# Tuning a minibinder against a Mn-dependent transcriptional regulator

The starting design is a helical minibinder of 91 residues that lies across helices of its target, a Mn-dependent transcriptional regulator from Methanopyri. All structures and binding effects here are computed predictions rather than measurements.

Target sequence: MVRRTSEEISERMEDYLEALYLLSRRGSGRHVRISELSEYLEVSKPTALEMIRKLADRGLVEYERGLVKLTEKGREIGKEVWDRHREIASFLRFLGVDPKIAERDACAIEHSLHPQSFRRLRKLFHLLKEATGEPTVREILDKVRGEEGDSDGVRHRS

Starting design: MERYERIIRRLAEHLKEAVERGEEIDLEILAAYLMELENIFDIPSEELEEAEDILQSFIFHVARRGEDKLSKEDVEELYRLIEEFLERLSQ

Predicted complex (target, then binder):
Amino acid sequence: MVRRTSEEISERMEDYLEALYLLSRRGSGRHVRISELSEYLEVSKPTALEMIRKLADRGLVEYERGLVKLTEKGREIGKEVWDRHREIASFLRFLGVDPKIAERDACAIEHSLHPQSFRRLRKLFHLLKEATGEPTVREILDKVRGEEGDSDGVRHRS
Amino acid sequence: MERYERIIRRLAEHLKEAVERGEEIDLEILAAYLMELENIFDIPSEELEEAEDILQSFIFHVARRGEDKLSKEDVEELYRLIEEFLERLSQ
Repeated sequence: MVRRTSEEISERMEDYLEALYLLSRRGSGRHVRISELSEYLEVSKPTALEMIRKLADRGLVEYERGLVKLTEKGREIGKEVWDRHREIASFLRFLGVDPKIAERDACAIEHSLHPQSFRRLRKLFHLLKEATGEPTVREILDKVRGEEGDSDGVRHRS
Repeated sequence: MERYERIIRRLAEHLKEAVERGEEIDLEILAAYLMELENIFDIPSEELEEAEDILQSFIFHVARRGEDKLSKEDVEELYRLIEEFLERLSQ
């Protein structure tokens, strides 16, 4: 069992809070229609409503007449999940991963990392990014990004 | 003028032309703008982070759908958000 926050918030609950965070910043309002959320997450409206009720019971959303609003606590969690996604995807792109693959892998990874592991990876990423101008760091990054760095026959047959 | 602002203004011009022509934009083009922003290694600012966040949220939406292009509707909405961002910078 892995804990990512102070309460046991499932990966599925985190997906909903992240989605609500992202959707609430688009369009004209801070409320998200249940139909918009269910389309975004590719679930039925009854399924989405069932999860919204669980989130409301935890004080993470408010729901009234088809409109969902994040509470401050829900918004904090949704933003944290999104920020973790962003950092992971950005690091993968920094290493040369195709942007579309980076988004998919970030989505798959973000729920699995223990906070300690994430903090260390994030710190490594930012230190490398700050040091990109240094020749040694640039040489390492070029090798990571390059496909020809292969080890194949060079290793050994001689 | 800041490097991120120049990049965002170029993006705004690209979006404006696409909106006027009713055209989609390849996800790879938007990703290229995001990666230009990410390659700025000066001291981070809230404005740079906001710009990156806006672009990445659209890339994520498109990638999630398994698509390779921002739809006309995506382009129009992104243009509106980028223009709003630029207007805040000029205040």

The binder's helix 3 makes most of the contacts, with Asp53, Gln56 and Phe60 gathered around target Trp82. Helix 2 meets target Arg93, the loop after helix 3 reaches target Lys100, and helix 4 touches target Arg26. Each variant is built from, and compared with, the working design, meaning the best so far.

## 1. Leu34 to Phe, Phe58 to Arg

Q: Binder Leu34 rests against target Arg93, and Phe58 against target Arg26. How do these mutations affect affinity?

A: Predicted affinity decreases sharply. Phe34 still meets target Arg93, but Arg58 sits near the equally positive target Arg26, and the binder shifts. Repulsion is a plausible cause, though the bulkier Phe34 may contribute.

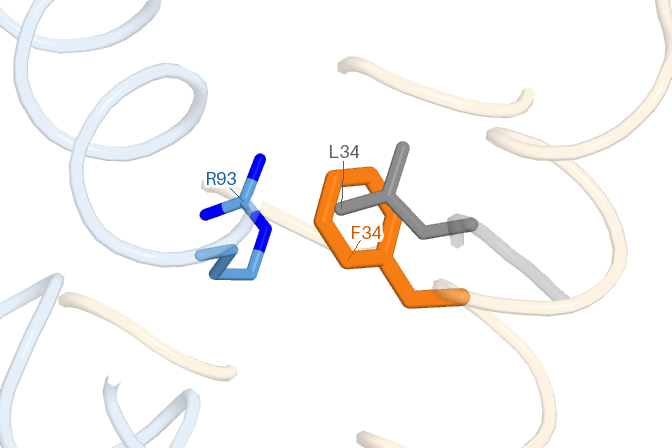
Leu34 to Phe beside target Arg93, with the old side chain gray, the new one orange and target residues blue. Each close-up shows one of several predicted models, with close polar atoms joined by dashes; the text goes by what most predictions agree on, which may be fewer bonds.

## 2. Leu34 to Asn, Phe41 to Gln, Ile59 to His

Q: Binder Leu34 and Ile59 lean on target Arg93 and Glu103 respectively, while loop residue Phe41 grazes target Lys129. Does this variant attach better?

A: No, it is predicted to attach far less well, and no reliable bound arrangement emerges. Making three hydrophobic side chains polar may weaken the interface or the binder's own fold.

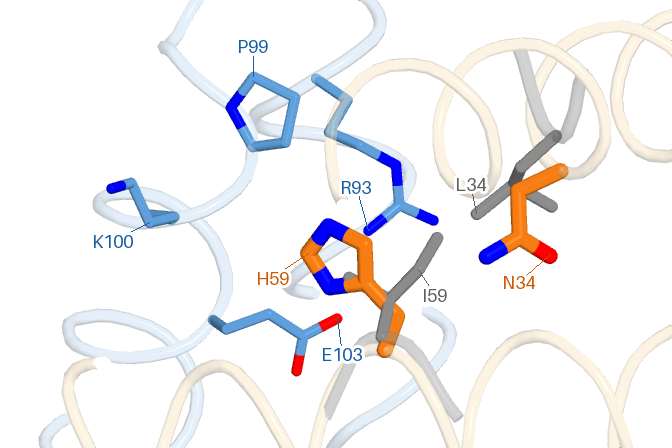
Ile59 to His and Leu34 to Asn, with target Arg93, Pro99, Lys100 and Glu103.

## 3. Leu34 to Met

Q: Here only Leu34, the helix 2 neighbor of target Arg93, changes. Is this variant worse at binding than the working design?

A: Yes, it is predicted to be worse. Met34 only skims target Arg93, and binder His61 loses contact with target Tyr40. Branched leucine probably fits the arginine's hydrocarbon stem better than flexible methionine does.

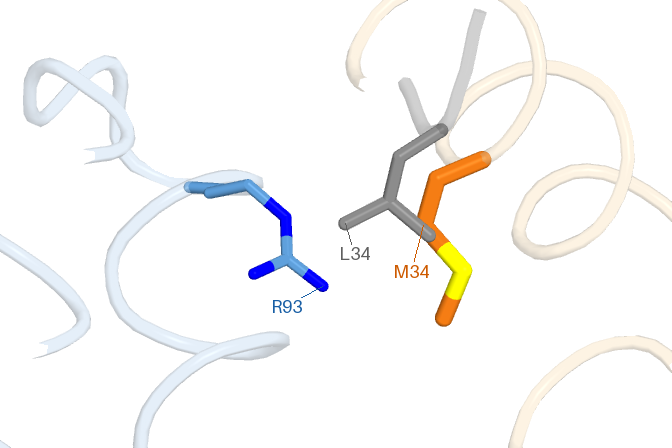
Leu34 to Met beside target Arg93.

## 4. Glu38 to Ala

Q: Binder Glu38, on helix 2, forms a salt bridge with target Arg93, a hydrogen bond to target Ser90 and a backbone hydrogen bond with target Lys129. Which way does alanine shift affinity?

A: Downward; predicted affinity drops. Ala38 loses all three links and hardly reaches target Arg93. Contacts appear elsewhere, including a salt bridge from binder Glu28 to target Lys100, but apparently cannot replace the acid's network.

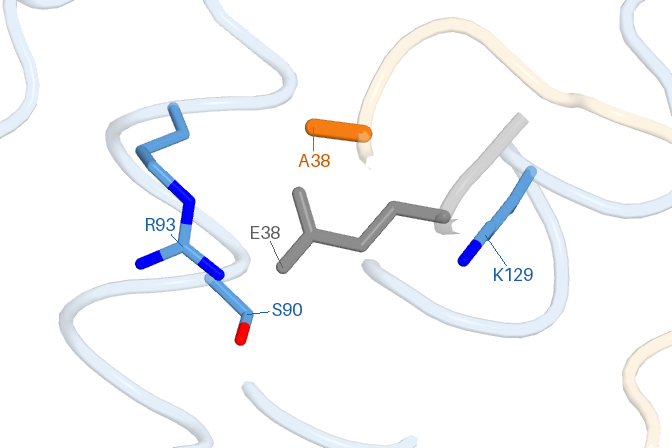
Glu38 to Ala, with target Ser90, Arg93 and Lys129.

## 5. Arg64 to Phe

Q: Binder Arg64, late in helix 3, lies against target Tyr40 and hydrogen-bonds to its backbone. Which direction does binding move with phenylalanine?

A: Upward in the prediction, and this becomes the working design. Phe64 only brushes target Tyr40 and Leu41, while binder Glu49 gains a backbone hydrogen bond with target Arg86. The local contacts do not explain the gain.

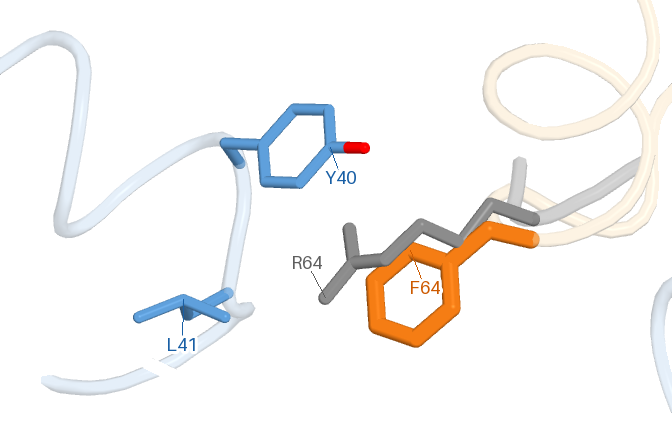
Arg64 to Phe, with target Tyr40 and Leu41.

## 6. Leu27 to Tyr, His61 to Trp, Asp68 to Trp

Q: Binder Leu27 grazes target Lys100, with which binder Asp68 forms a salt bridge. His61 hydrogen-bonds to target Arg26 and touches target Tyr40. Would I regret ordering this variant?

A: Probably; modelled binding gets worse. Tyr27 hydrogen-bonds to target Asp98, Tyr27 and Trp68 contact target Lys100, and Trp61 meets target Leu22, Arg26 and Tyr40. The added aromatic contact may not repay the lost salt bridge and hydrogen bonding.

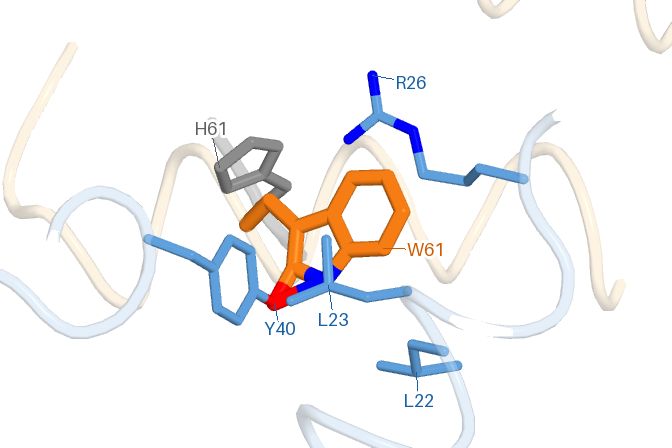
His61 to Trp, with target Leu22, Leu23, Arg26 and Tyr40.

## 7. Glu49 to Asp, Ala63 to Val

Q: On helix 3, binder Glu49 has a backbone hydrogen bond with target Arg86, and Ala63 sits against target Lys100 and Glu103. What do these mutations do to affinity?

A: Predicted affinity increases, and both are carried forward. Target Arg86 gains a salt bridge from Asp49 and a hydrogen bond from binder Gln56. Val63 keeps alanine's contacts and adds target Arg104. Better charge pairing, fuller packing or both could be responsible.

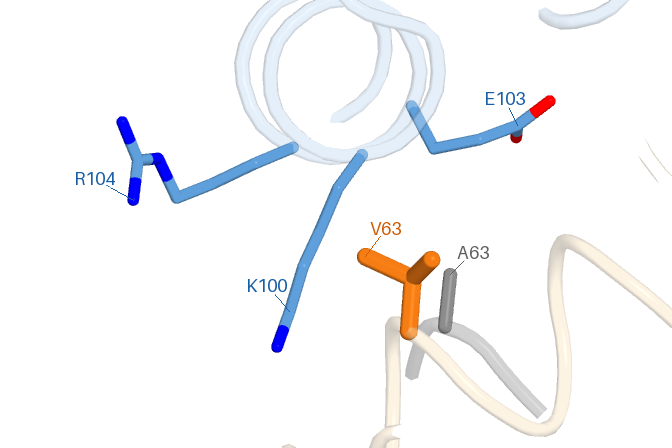
Ala63 to Val, with target Lys100, Glu103 and Arg104.

## 8. Phe41 to Glu, Glu67 to Arg

Q: In the binder's loops, Phe41 now rests on target Lys129, and Glu67 skims target Lys100. Does the binder attach better after these mutations?

A: No, it is expected to attach about as before, so the working design stays. Arg67 forms a salt bridge with target Glu42, but Glu41 finds no lasting partner and two salt bridges elsewhere disappear. Gains and losses may cancel.

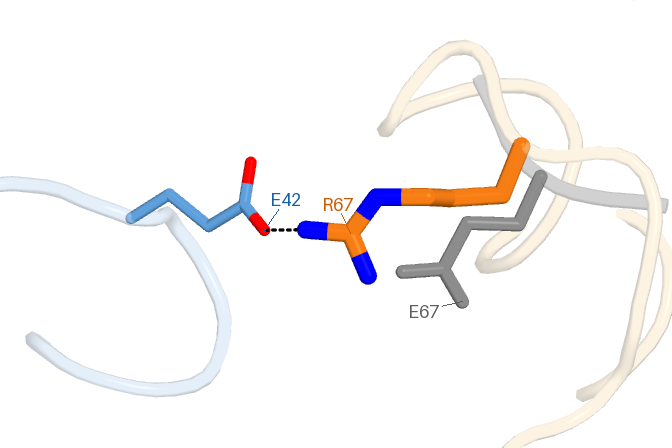
Glu67 to Arg beside target Glu42.

## 9. Ala31 to Glu, Val63 to Ala, Glu77 to Gln

Q: Binder Ala31 touches target Pro99, Val63 contacts target Lys100, Glu103 and Arg104, and Glu77 forms a salt bridge with target Arg26. Is this variant a worse binder?

A: Yes, it is predicted to be much worse. Glu31 still meets the proline, Ala63 keeps only target Glu103, and Gln77 touches target Arg26 without the salt bridge. Lost packing and charge pairing may both matter, though no mutation is isolated.

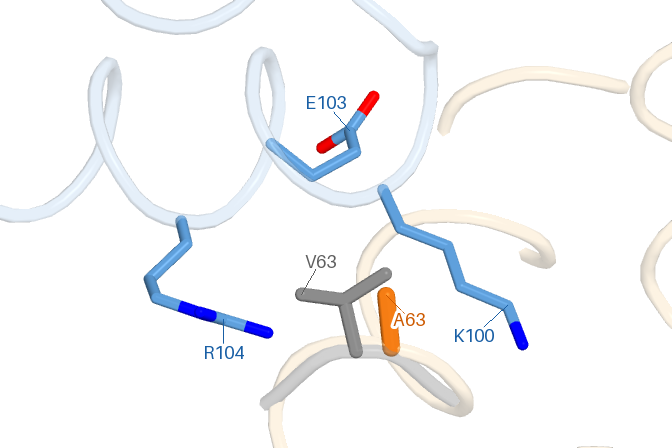
Val63 to Ala, with target Lys100, Glu103 and Arg104.

## 10. Leu27 to Glu, Gln56 to Arg, Phe64 to Ser

Q: Binder Gln56 lies against target Trp82 and hydrogen-bonds to target Arg86 and Glu103. Leu27 touches target Lys100, and Phe64 target Leu41. Which way would you expect affinity to shift?

A: Steeply downward in the prediction, with no dependable placement of the binder. Arginine may be too long and too positive for the spot beside target Arg86, although the other mutations could share the blame.

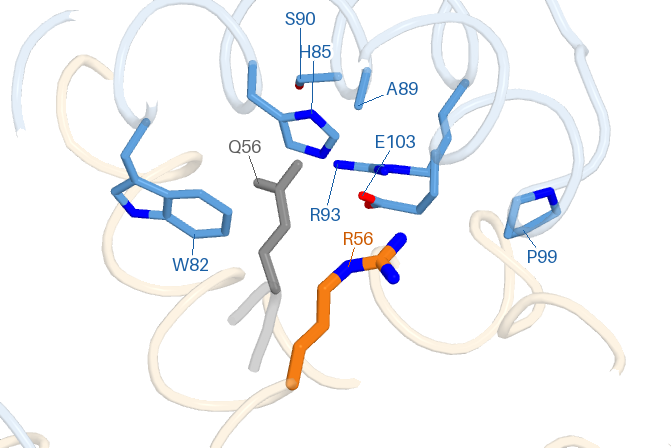
Gln56 to Arg laid onto the earlier design's pose, with target residues including Trp82, Arg93 and Glu103.

## 11. Phe60 to Trp, Arg80 to Lys

Q: Binder Phe60 nestles among target Leu22, Trp82, His85 and Cys107, while Arg80, on helix 4, hydrogen-bonds to the backbone of target Arg26. Where does binding move?

A: Nowhere; predicted binding stays about flat, and neither mutation is kept. Trp60 trades target Leu22 for Glu103, and Lys80 merely brushes target Gly27 and Ser28. The pocket seems to tolerate a larger ring.

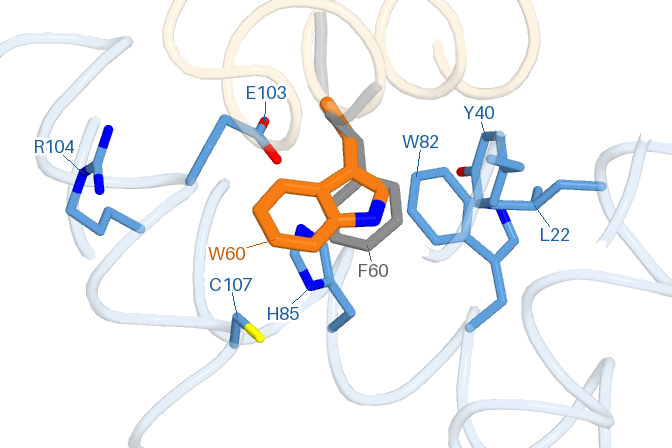
Phe60 to Trp, with target residues including Leu22, Trp82, His85 and Cys107.

## 12. Phe60 to His

Q: This time binder Phe60 changes alone, in the same pocket beside target Trp82. Is this an order I would regret?

A: Not really; computed binding is essentially unchanged, and the working design stays. His60 keeps target Trp82 and hydrogen-bonds to target His85 and Glu103, perhaps offsetting lost contact with target Leu22 and Cys107.

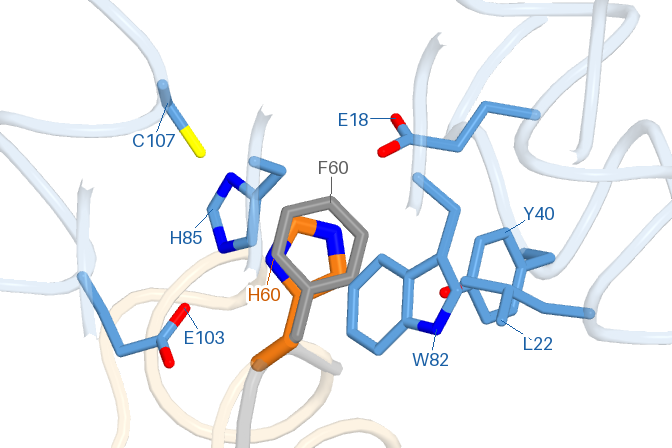
Phe60 to His, with target residues including Trp82, His85 and Glu103.

## 13. Phe60 to His, Phe64 to Lys, Glu77 to Asp

Q: Binder Phe60 occupies its pocket, Phe64 touches target Leu41, and Glu77 pairs with target Arg26. What is the combined effect on affinity?

A: Predicted affinity increases, and all three enter the working design. His60 rests on target Trp82 and hydrogen-bonds to target Tyr40 and Glu103. Lys64 lies along that tyrosine, and Asp77 preserves the salt bridge. Histidine alone is neutral, so the gain probably needs one or both of its companions.

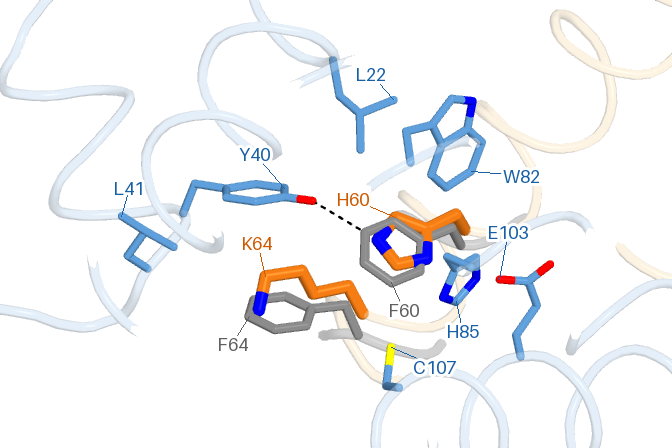
Phe60 to His and Phe64 to Lys, with target residues including Tyr40, Leu41, Trp82 and Glu103.

## 14. Glu84 to Val

Q: Binder Glu84, on helix 4, has no persistent target contact. Does the binder attach better with valine?

A: No, predicted binding is about as before, and the mutation is dropped. Val84 also lacks a stable partner, which suggests this position lies outside the interface.

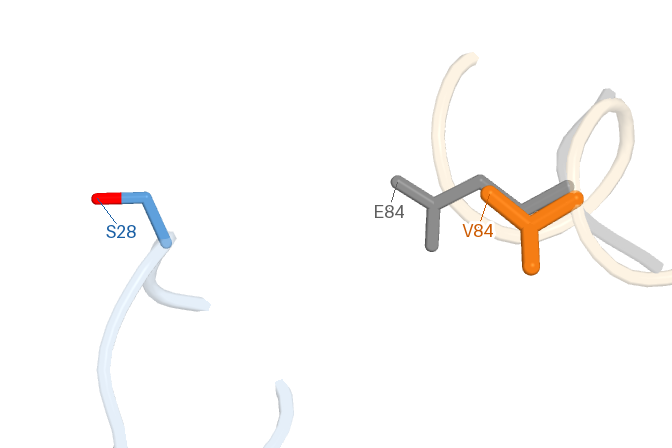
Glu84 to Val, with target Ser28.

## 15. Phe41 to Gln, Glu52 to Gln, Glu73 to Arg

Q: Binder Phe41 rests on target Lys129, while Glu52 and Glu73 graze target Arg86 and Arg26 respectively. Does this variant bind worse?

A: No, it is predicted to be roughly equivalent, and the working design stays. Gln41 skims target Lys129 and Thr132, and Gln52 and Arg73 remain in glancing contact. These positions probably contribute little here.

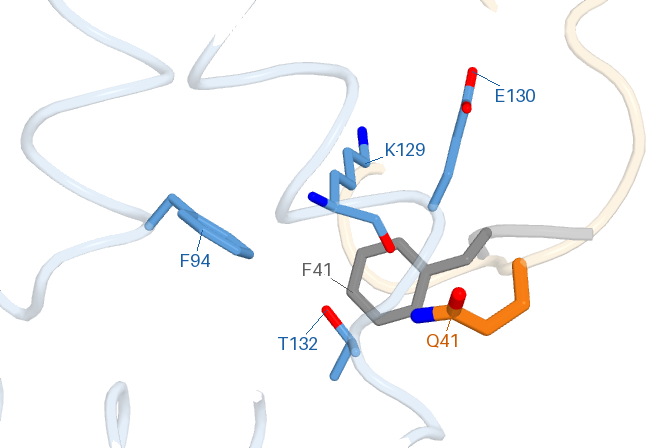
Phe41 to Gln, with target Phe94, Lys129, Glu130 and Thr132.

## 16. His60 to Met

Q: Binder His60 touches target Trp82 and hydrogen-bonds to target Tyr40 and Glu103. In which direction does methionine shift affinity?

A: Downward; affinity is expected to drop. Met60 contacts target Leu22, Trp82, His85 and Cys107, as phenylalanine does, but loses both hydrogen bonds. Since phenylalanine also manages without them, the pocket may prefer a flat ring.

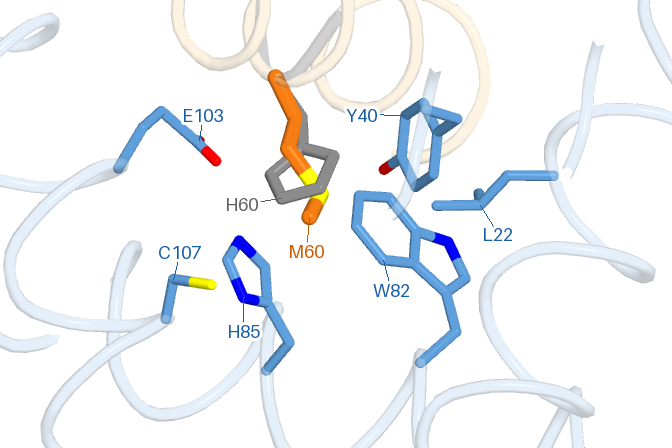
His60 to Met, with target residues including Tyr40, Trp82 and Glu103.

## What this target wants from a binder

Variant 13 is the best design, predicted to bind far better than the start. Its net mutations are Glu49 to Asp, Phe60 to His, Ala63 to Val, Arg64 to Lys and Glu77 to Asp.

Final design: MERYERIIRRLAEHLKEAVERGEEIDLEILAAYLMELENIFDIPSEELDEAEDILQSFIHHVVKRGEDKLSKEDVEDLYRLIEEFLERLSQ

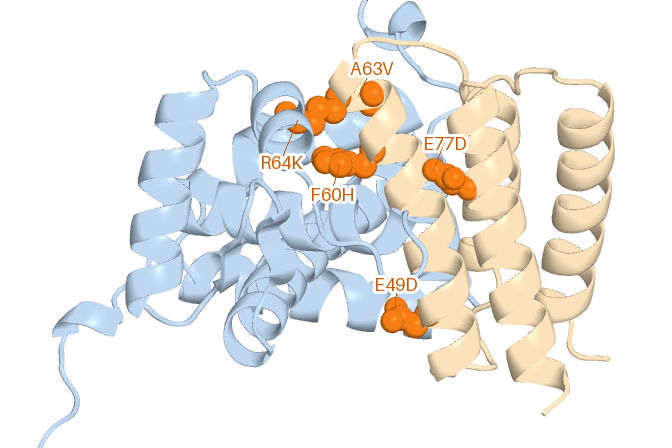
The final complex, with the target pale blue, the binder pale orange and side chains that differ from the start as orange spheres.

The predictions favor acids facing the target's positive residues: binder Glu38 at target Arg93, Asp49 and Asp53 at target Arg86, Asp68 at target Lys100, and Asp74 and Asp77 at target Arg26. Of these, only Glu38 is tested alone.

At the center, they favor binder Gln56 for hydrogen bonding and a ring at position 60, both against target Trp82. On the flanks, the favored designs have branched hydrophobic side chains at binder positions 34 and 63, and phenylalanine or, alongside His60 and Asp77, lysine at 64. Positions 41, 52, 73 and 84 appear tolerant.

The predictions disfavor methionine at binder positions 34 and 60, and alanine at 38. Less certainly, since these come in combinations, they disfavor arginine at 56 or 58 and losing the acid at 68 or 77.